The target is Enhancer of rudimentary (erh) from Anaeramoeba flamelloides.

Target sequence: MSKREKHTILLLQISENRSSRTYYDYPTVTAAMNGICSIFEQKLREHTKNRNVEYDTEDINYFLDNITDISCLVLDFETNQYSPRSRNWIKERLKKHLIKISRRNENY

Starting binder sequence: SHFEVLERGKAEFEARLDAIERAARGDPEREERARKLRAYIEGAFANSRVILQFLRERGQDKAAEHFLKELLKILRNAVERYLQ

Co-folded model of the target and the binder:
């Protein structure tokens, strides 16, 4: 039986241009959520020309809805097989992720 | 093609599973473990055809290569664990 983390492969086509297709490999779902936030933050900085950006879950949801294609493959710990996960799954998981980060920063 | 790589890998694992089952013959406990291993490996190959189709529909050829490497590593480790 494998003790592997939930290895996650993020699949993107950021724009309608087929050359914008790429993937990112993360050791965990949490790392993938951080990766999505980083991608969004970089795009936000480029758009606003502001190094310091603030956003909420609705901002990042709007970003995700404007990506031509986004999905991921997550290693399922019960079956030890990869399961495809949709844009909506990613949105829900990212919402939980951002809430968790906010609470962790408050609970010193 | 990625599907051809998958089918060749499946055939290699089926041959390995056949040998494992032959070696387990006459030992009910080992026979049961071998049956569970085969079910696991065959299920993983069936699932991975779905994943490869999913990736093909998205034009993610490089991700498909990566997925296949990870899959085969996972399955190889499962066989190694059985042999311990």
């Amino acid at each position: 039986m494998s003790k592997r983390e939930k290895h996650t492969i993020l699949l993107l086509q950021i724009s309608e241009n087929r050359s914008s297709r790429t993937y990112y490999d993360y050791p965990t779902v949490t790392a993938a959520m951080n990766g999505i936030c980083s991608i969004f933050e970089q795009k936000l900085r480029e758009h606003t020309k502001n190094r310091n950006v603030e956003y909420d879950t609705e901002d990042i949801n709007y970003f995700l809805d404007n990506i031509t294609d986004i999905s991921c493959l997550v290693l399922d710990f019960e079956t030890n097989q990869y399961s495809p996960r949709s844009r909506n799954w990613i949105k829900e998981r990212l919402k939980k992720h951002l809430i968790k980060i906010s609470r962790r920063n408050e609970n010193y | 093609s990625h599907f051809e790589v998958l089918e060749r890998g499946k055939a290699e694992f089926e041959a390995r599973l056949d040998a494992i089952e032959r070696a387990a013959r006459g030992d009910p406990e080992r026979e049961e473990r071998a049956r569970k291993l085969r079910a696991y490996i065959e299920g993983a190959f069936a699932n991975s055809r779905v994943i490869l189709q999913f990736l093909r529909e998205r034009g993610q050829d490089k991700a498909a290569e990566h997925f296949l490497k990870e899959l085969l590593k996972i399955l190889r480790n499962a066989v190694e664990r059985y042999l311990q």

All structures here, and all verdicts on whether a change strengthens, weakens or maintains binding, are computed rather than measured.

## Variant 1

What happens when the starting binder receives R58T+E70Y?

The pair is predicted to destabilize the complex severely. In the parent sequence, R58 forms a salt bridge with target D69 and a hydrogen bond with target S71, while E70 only grazes the target. Threonine is short and uncharged, so losing those bonds may contribute, but the variant cannot be placed reliably and neither replacement is isolated.

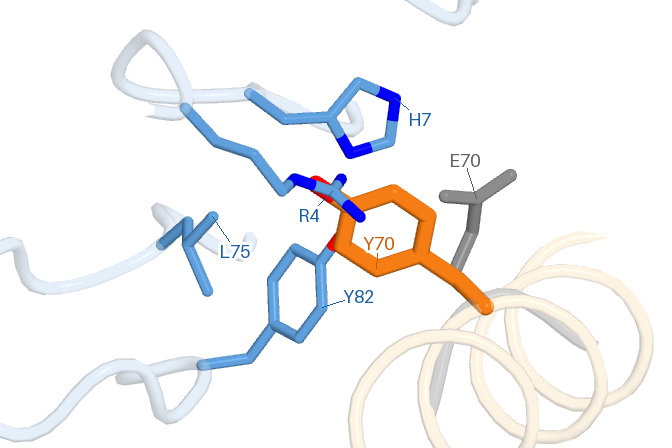
E70Y is overlaid on the parent's pose, with the old side chain gray, the new one orange and target R4, H7, L75 and Y82 blue. Each close-up shows one of several predicted models, with close polar atoms joined by dashes; the text counts only contacts that most of the models share.

## Variant 2

How does Q60Y, in the loop between binder helices 2 and 3, affect the complex?

It is predicted to be harmless but no improvement, so the parent sequence stays. Glutamine hydrogen-bonds to the target backbone at L12 and T22. Tyrosine keeps the contact with target L11, lies against L12 and R21, and hydrogen-bonds to D69, while binder R58 loses its bond to target S71. Gains and losses appear to cancel.

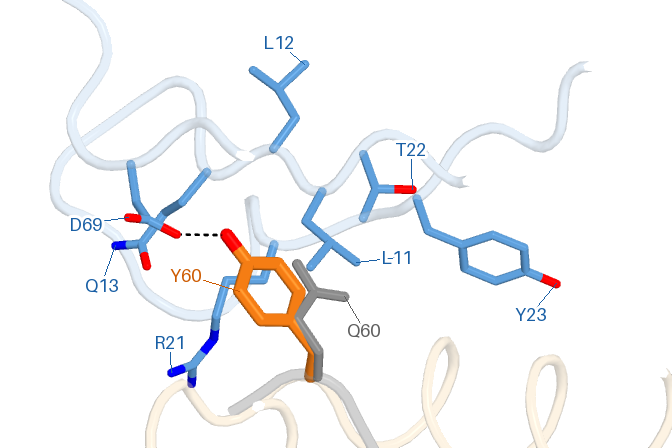
Q60Y is shown with target L11, L12, Q13, R21, T22, Y23 and D69.

## Variant 3

What follows from making two binder phenylalanines polar with F54N+F67D?

The prediction is that this is very harmful. F54, on helix 2, rests on target L11, S71, L73 and P84, and F67, on helix 3, meets target Y82. No dependable bound arrangement emerges for the variant. Small polar groups probably cover this largely nonpolar surface poorly, though the cost of each is unknown.

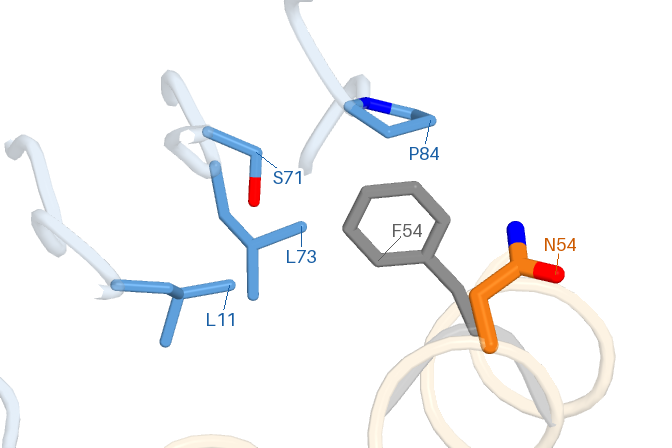
F54N is overlaid on the parent's pose beside target L11, S71, L73 and P84.

## Variant 4

How does the binder fare with Q60Y+I74D?

Together these replacements are predicted to stabilize the complex, and the variant becomes the parent sequence. Y60 again engages target L11, L12, R21 and D69, now also bonding to the Q13 backbone. The backbone of binder G59 gains a hydrogen bond to target R21, although binder Y40 and R58 lose theirs to target N80 and S71, respectively.

On helix 3, I74 only skims target R4, L75 and N80, and D74 skims N80 alone. Since Q60Y by itself is neutral, I74D seems to tip the balance, at least alongside Y60. Its own contacts do not show why.

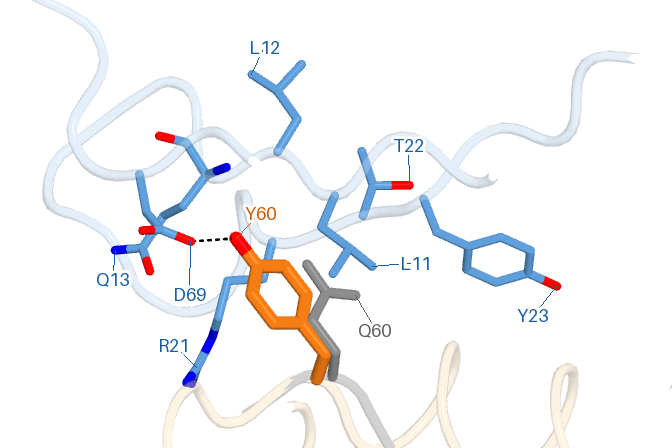
Q60Y appears among target L11, L12, Q13, R21, T22, Y23 and D69.

## Variant 5

Does trimming the binder's helix 2 arginine with R58A make a difference?

R58A is predicted to be harmful. In this parent sequence, R58 bonds to target R21 through its backbone, and alanine does the same. Binder F54 loses contact with target P84, but the contacts at position 58 itself leave the result unexplained. Arginine may offer a longer-range attraction to target D69.

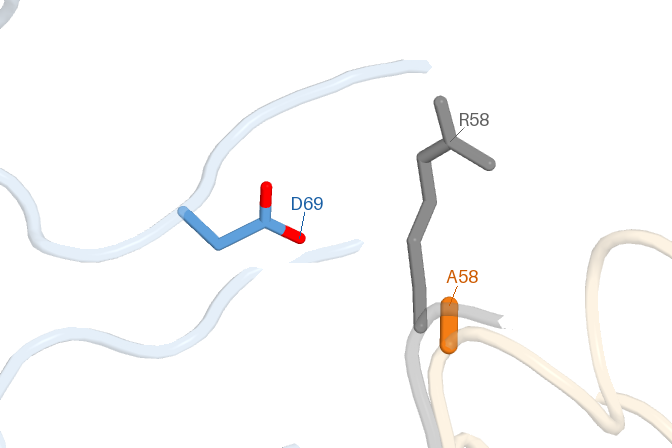
R58A is shown near target D69.

## Variant 6

What does adding a hydroxyl to the binder's ring with F54Y do?

Predicted stability is essentially unchanged, and F54 stays. Tyrosine preserves the packing against target L11, L73 and P84 and adds a hydrogen bond to S71. That bond may only repay the cost of taking the hydroxyl out of water.

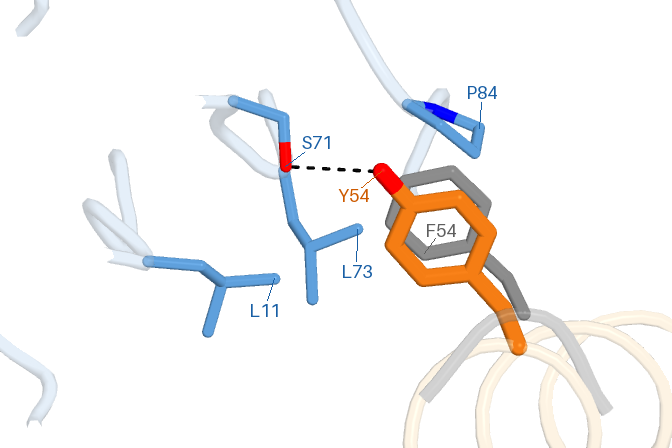
F54Y is drawn with target L11, S71, L73 and P84.

## Variant 7

How does Y60L+D74S compare with the parent sequence?

It is predicted to destabilize the complex. Leucine still touches target L11 and R21, but lacks tyrosine's contact with L12 and its hydrogen bonds to D69 and the Q13 backbone. Binder S74 gains a hydrogen bond to target N80. The loop's losses plausibly outweigh that gain, although the two effects cannot be separated.

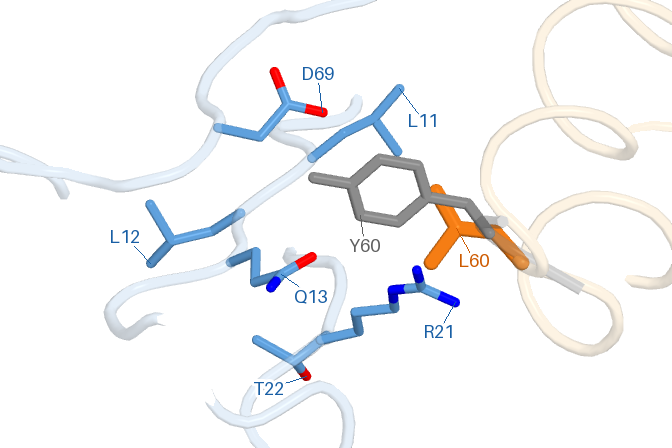
Y60L is shown with target L11, L12, Q13, R21, T22 and D69.

## Variant 8

What if the binder's F54 becomes a smaller nonpolar residue, as in F54V?

A harmful effect is predicted. Phenylalanine spans target L11, L73 and P84, whereas valine makes no lasting contact with the target. Nonpolar character is apparently insufficient without the length to reach the target's strands.

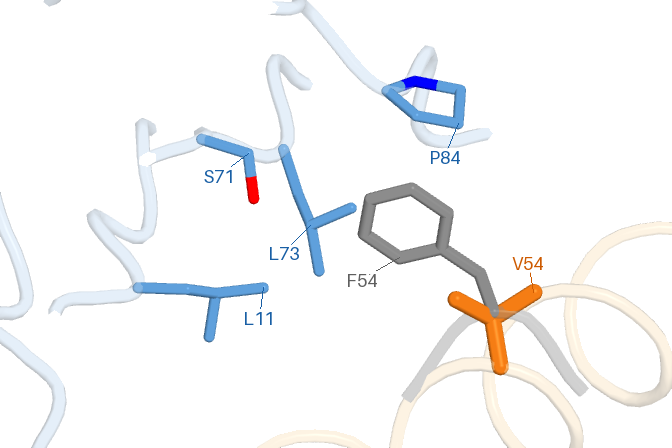
F54V appears beside target L11, S71, L73 and P84.

## Variant 9

What comes of adding a side chain to binder helix 2 with G43Q?

This replacement is predicted to destabilize the complex. Glycine scarcely meets target Q81, while glutamine lies against it and hydrogen-bonds to the T79 backbone. Nearby, binder Y40 trades its packing against target T79 for a hydrogen bond to N80. The added contacts do not explain the decline, though disturbing Y40 may play a part.

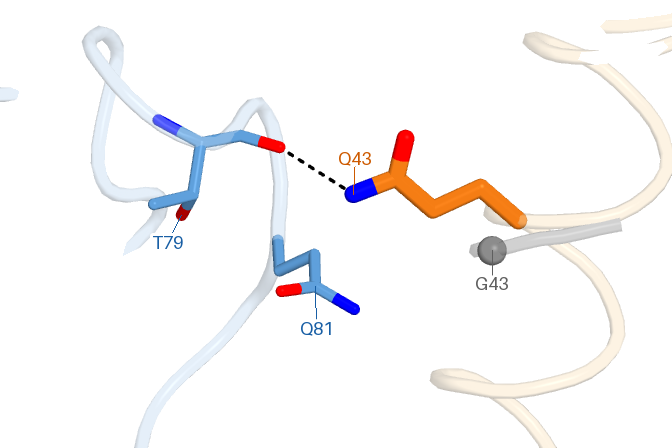
G43Q is shown with target T79 and Q81.

## Variant 10

How does the complex respond to G59W+H66K in the binder's loop and helix 3?

Strong destabilization is predicted. G59's backbone hydrogen bond to target R21 gives way to tryptophan packing. H66 touches target Y23 and D25 and hydrogen-bonds to the latter, whereas lysine keeps Y23 and forms a salt bridge with D25. Elsewhere, binder Y40 leaves target T79, and the binder's G43 backbone bonds to target Q81.

These exchanges hardly account for so large a loss. The loop may need glycine's backbone freedom, but either replacement could be responsible.

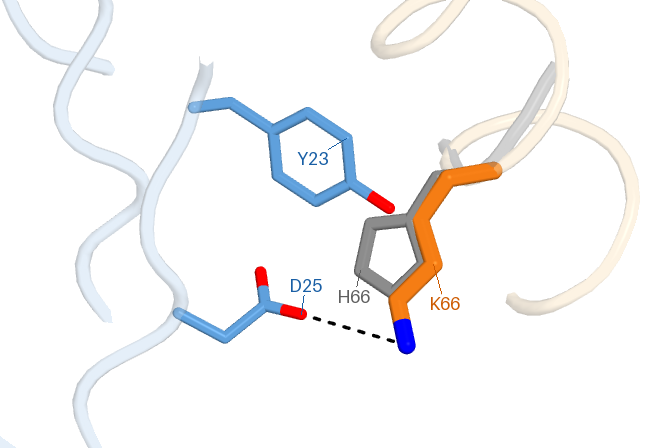
H66K is drawn beside target Y23 and D25.

## Variant 11

What is the effect of reversing a charge on binder helix 3 with E70K?

E70K is predicted to be helpful and joins the parent sequence. Glutamate has no persistent partner on the target, while lysine lies against target H7. Its long, flexible chain probably supplies useful packing, and removing a negative charge may also suit a target face that carries D25.

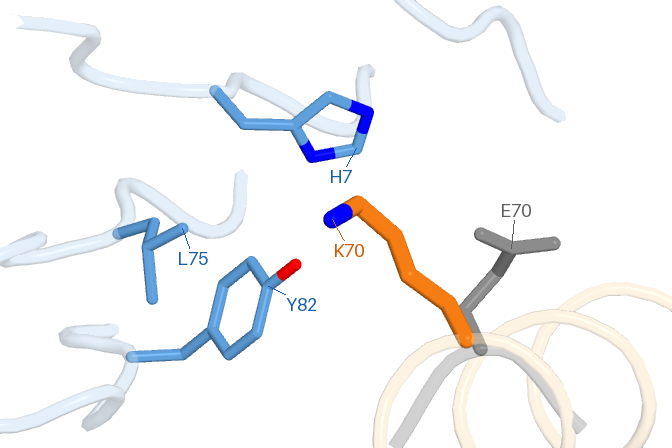
E70K is shown with target H7, L75 and Y82.

## Variant 12

Where does I51V+F67D leave the binder?

The combination is predicted to be highly harmful, and its binding geometry is uncertain. In the parent sequence, I51 on helix 2 contacts target L73, Y82 and P84, and F67 shares Y82. Valine shortens one side chain, while aspartate replaces the other with a charge. Both variants containing F67D fare very poorly, which casts suspicion on it without isolating it.

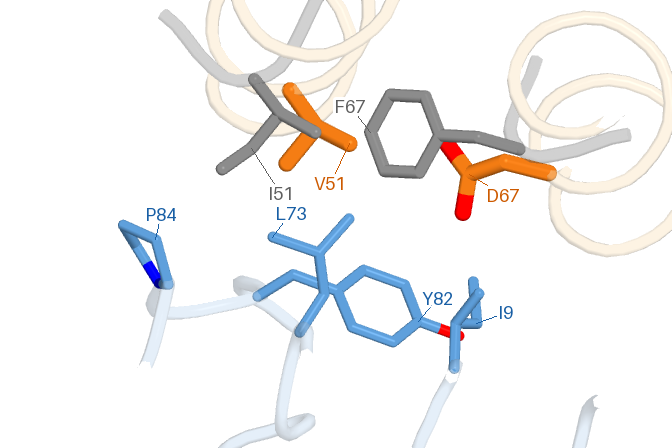
I51V+F67D is shown with target I9, L73, Y82 and P84.

## Variant 13

How does the binder respond to losing an aromatic ring through F54L?

The replacement is predicted to be harmless, though it is not carried forward. Leucine keeps contact with target P84 but not L11 or L73, and binder R58 regains its hydrogen bond to target S71. That bond, together with leucine's longer reach, may explain why leucine is tolerated where valine is not.

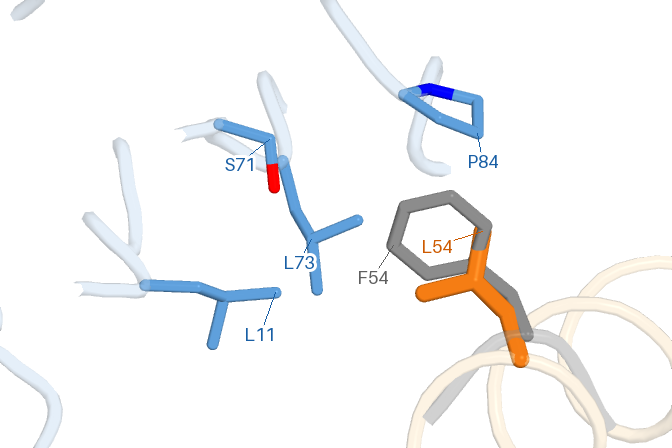
F54L appears with target L11, S71, L73 and P84.

## Variant 14

What does R58D+Y60H do around the binder's loop?

A less stable complex is predicted. D58 retains the backbone bond to target R21 but brings a negative charge close to target D69. H60 touches target L11 and R21, without tyrosine's L12 contact or D69 hydrogen bond. Repulsion and lost contacts could both contribute.

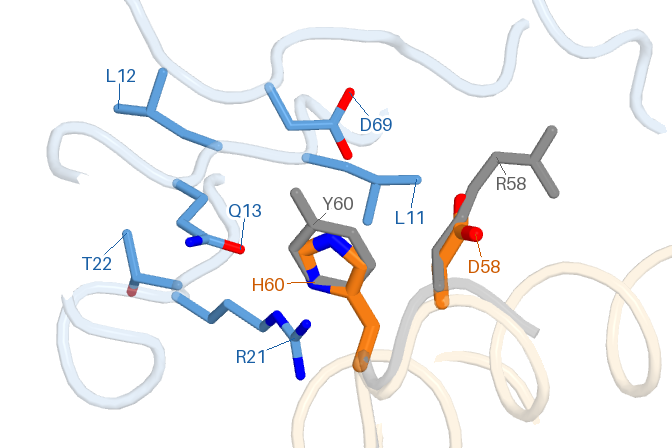
R58D+Y60H is drawn with target L11, L12, Q13, R21, T22 and D69.

## Variant 15

What results from placing A44K+I51Q on binder helix 2?

The pair is predicted to destabilize the complex greatly. A44 only brushes the target, whereas lysine meets target N80 and bonds to its backbone. Q51 keeps target L73 and Y82 and bonds to the Y82 backbone, but loses P84.

Although binder F67 gains target L73, binder Y40 loses target E78 and T79, and binder F54 loses target L11. The new hydrogen bonds seem a poor exchange for this packing, with neither replacement's share established.

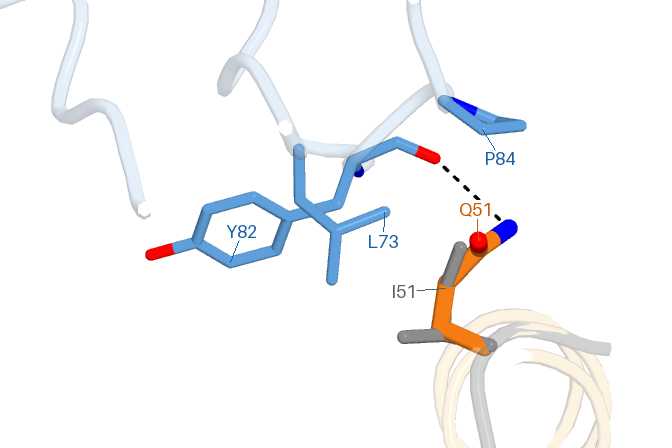
I51Q is shown beside target L73, Y82 and P84.

## Variant 16

Does the charge reversal K62D on binder helix 3 matter?

It is predicted to leave stability about the same, so the parent sequence is retained. Lysine makes only glancing contact with target Y23, and aspartate rests against it. Neither forms a salt bridge with the target, which may be why charge matters little here.

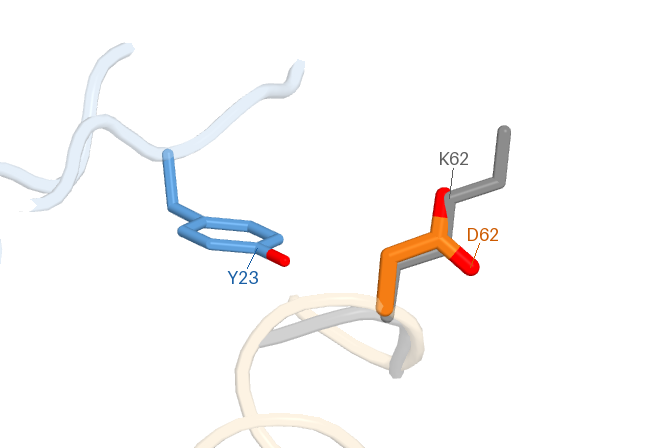
K62D is drawn next to target Y23.

## What the predictions favor

The best design carries Q60Y+E70K+I74D and is predicted to form a far more stable complex than the starting binder.

Its sequence is: SHFEVLERGKAEFEARLDAIERAARGDPEREERARKLRAYIEGAFANSRVILQFLRERGYDKAAEHFLKKLLKDLRNAVERYLQ

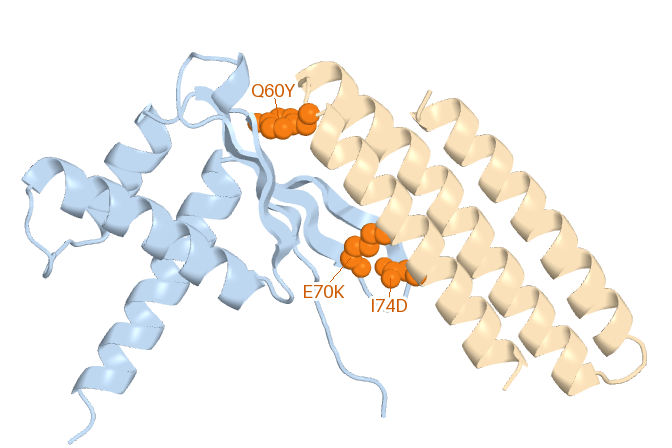
The whole final complex has the target in pale blue, the binder in pale orange and the side chains of Q60Y+E70K+I74D as orange spheres.

The predictions favor a nonpolar center, with binder I51, F54, L55 and F67 covering target L11, L73, Y82 and P84. Position 54 appears to need reach: phenylalanine, tyrosine and leucine all serve, while valine falls short.

Around the binder's loop, they favor arginine at 58, glycine at 59 and tyrosine at 60, paired with aspartate at 74 on helix 3. The backbones of 58 and 59 bond to target R21, and the tyrosine combines ring packing with a bond to target D69. At the edges, binder Y40 lies on target E78, T79 and N80, binder H66 meets target Y23 and D25, and lysine at 70 reaches target H7. Position 62 accepts either lysine or aspartate.

The predictions argue against alanine at 58 and glutamine at 43. Less certainly, because these replacements come in pairs, they also disfavor small polar or charged residues in the center, glutamine at 51, an acid near target D69 and bulk at 59. An extra hydrogen bond does not by itself ensure a predicted gain, particularly when existing packing is lost.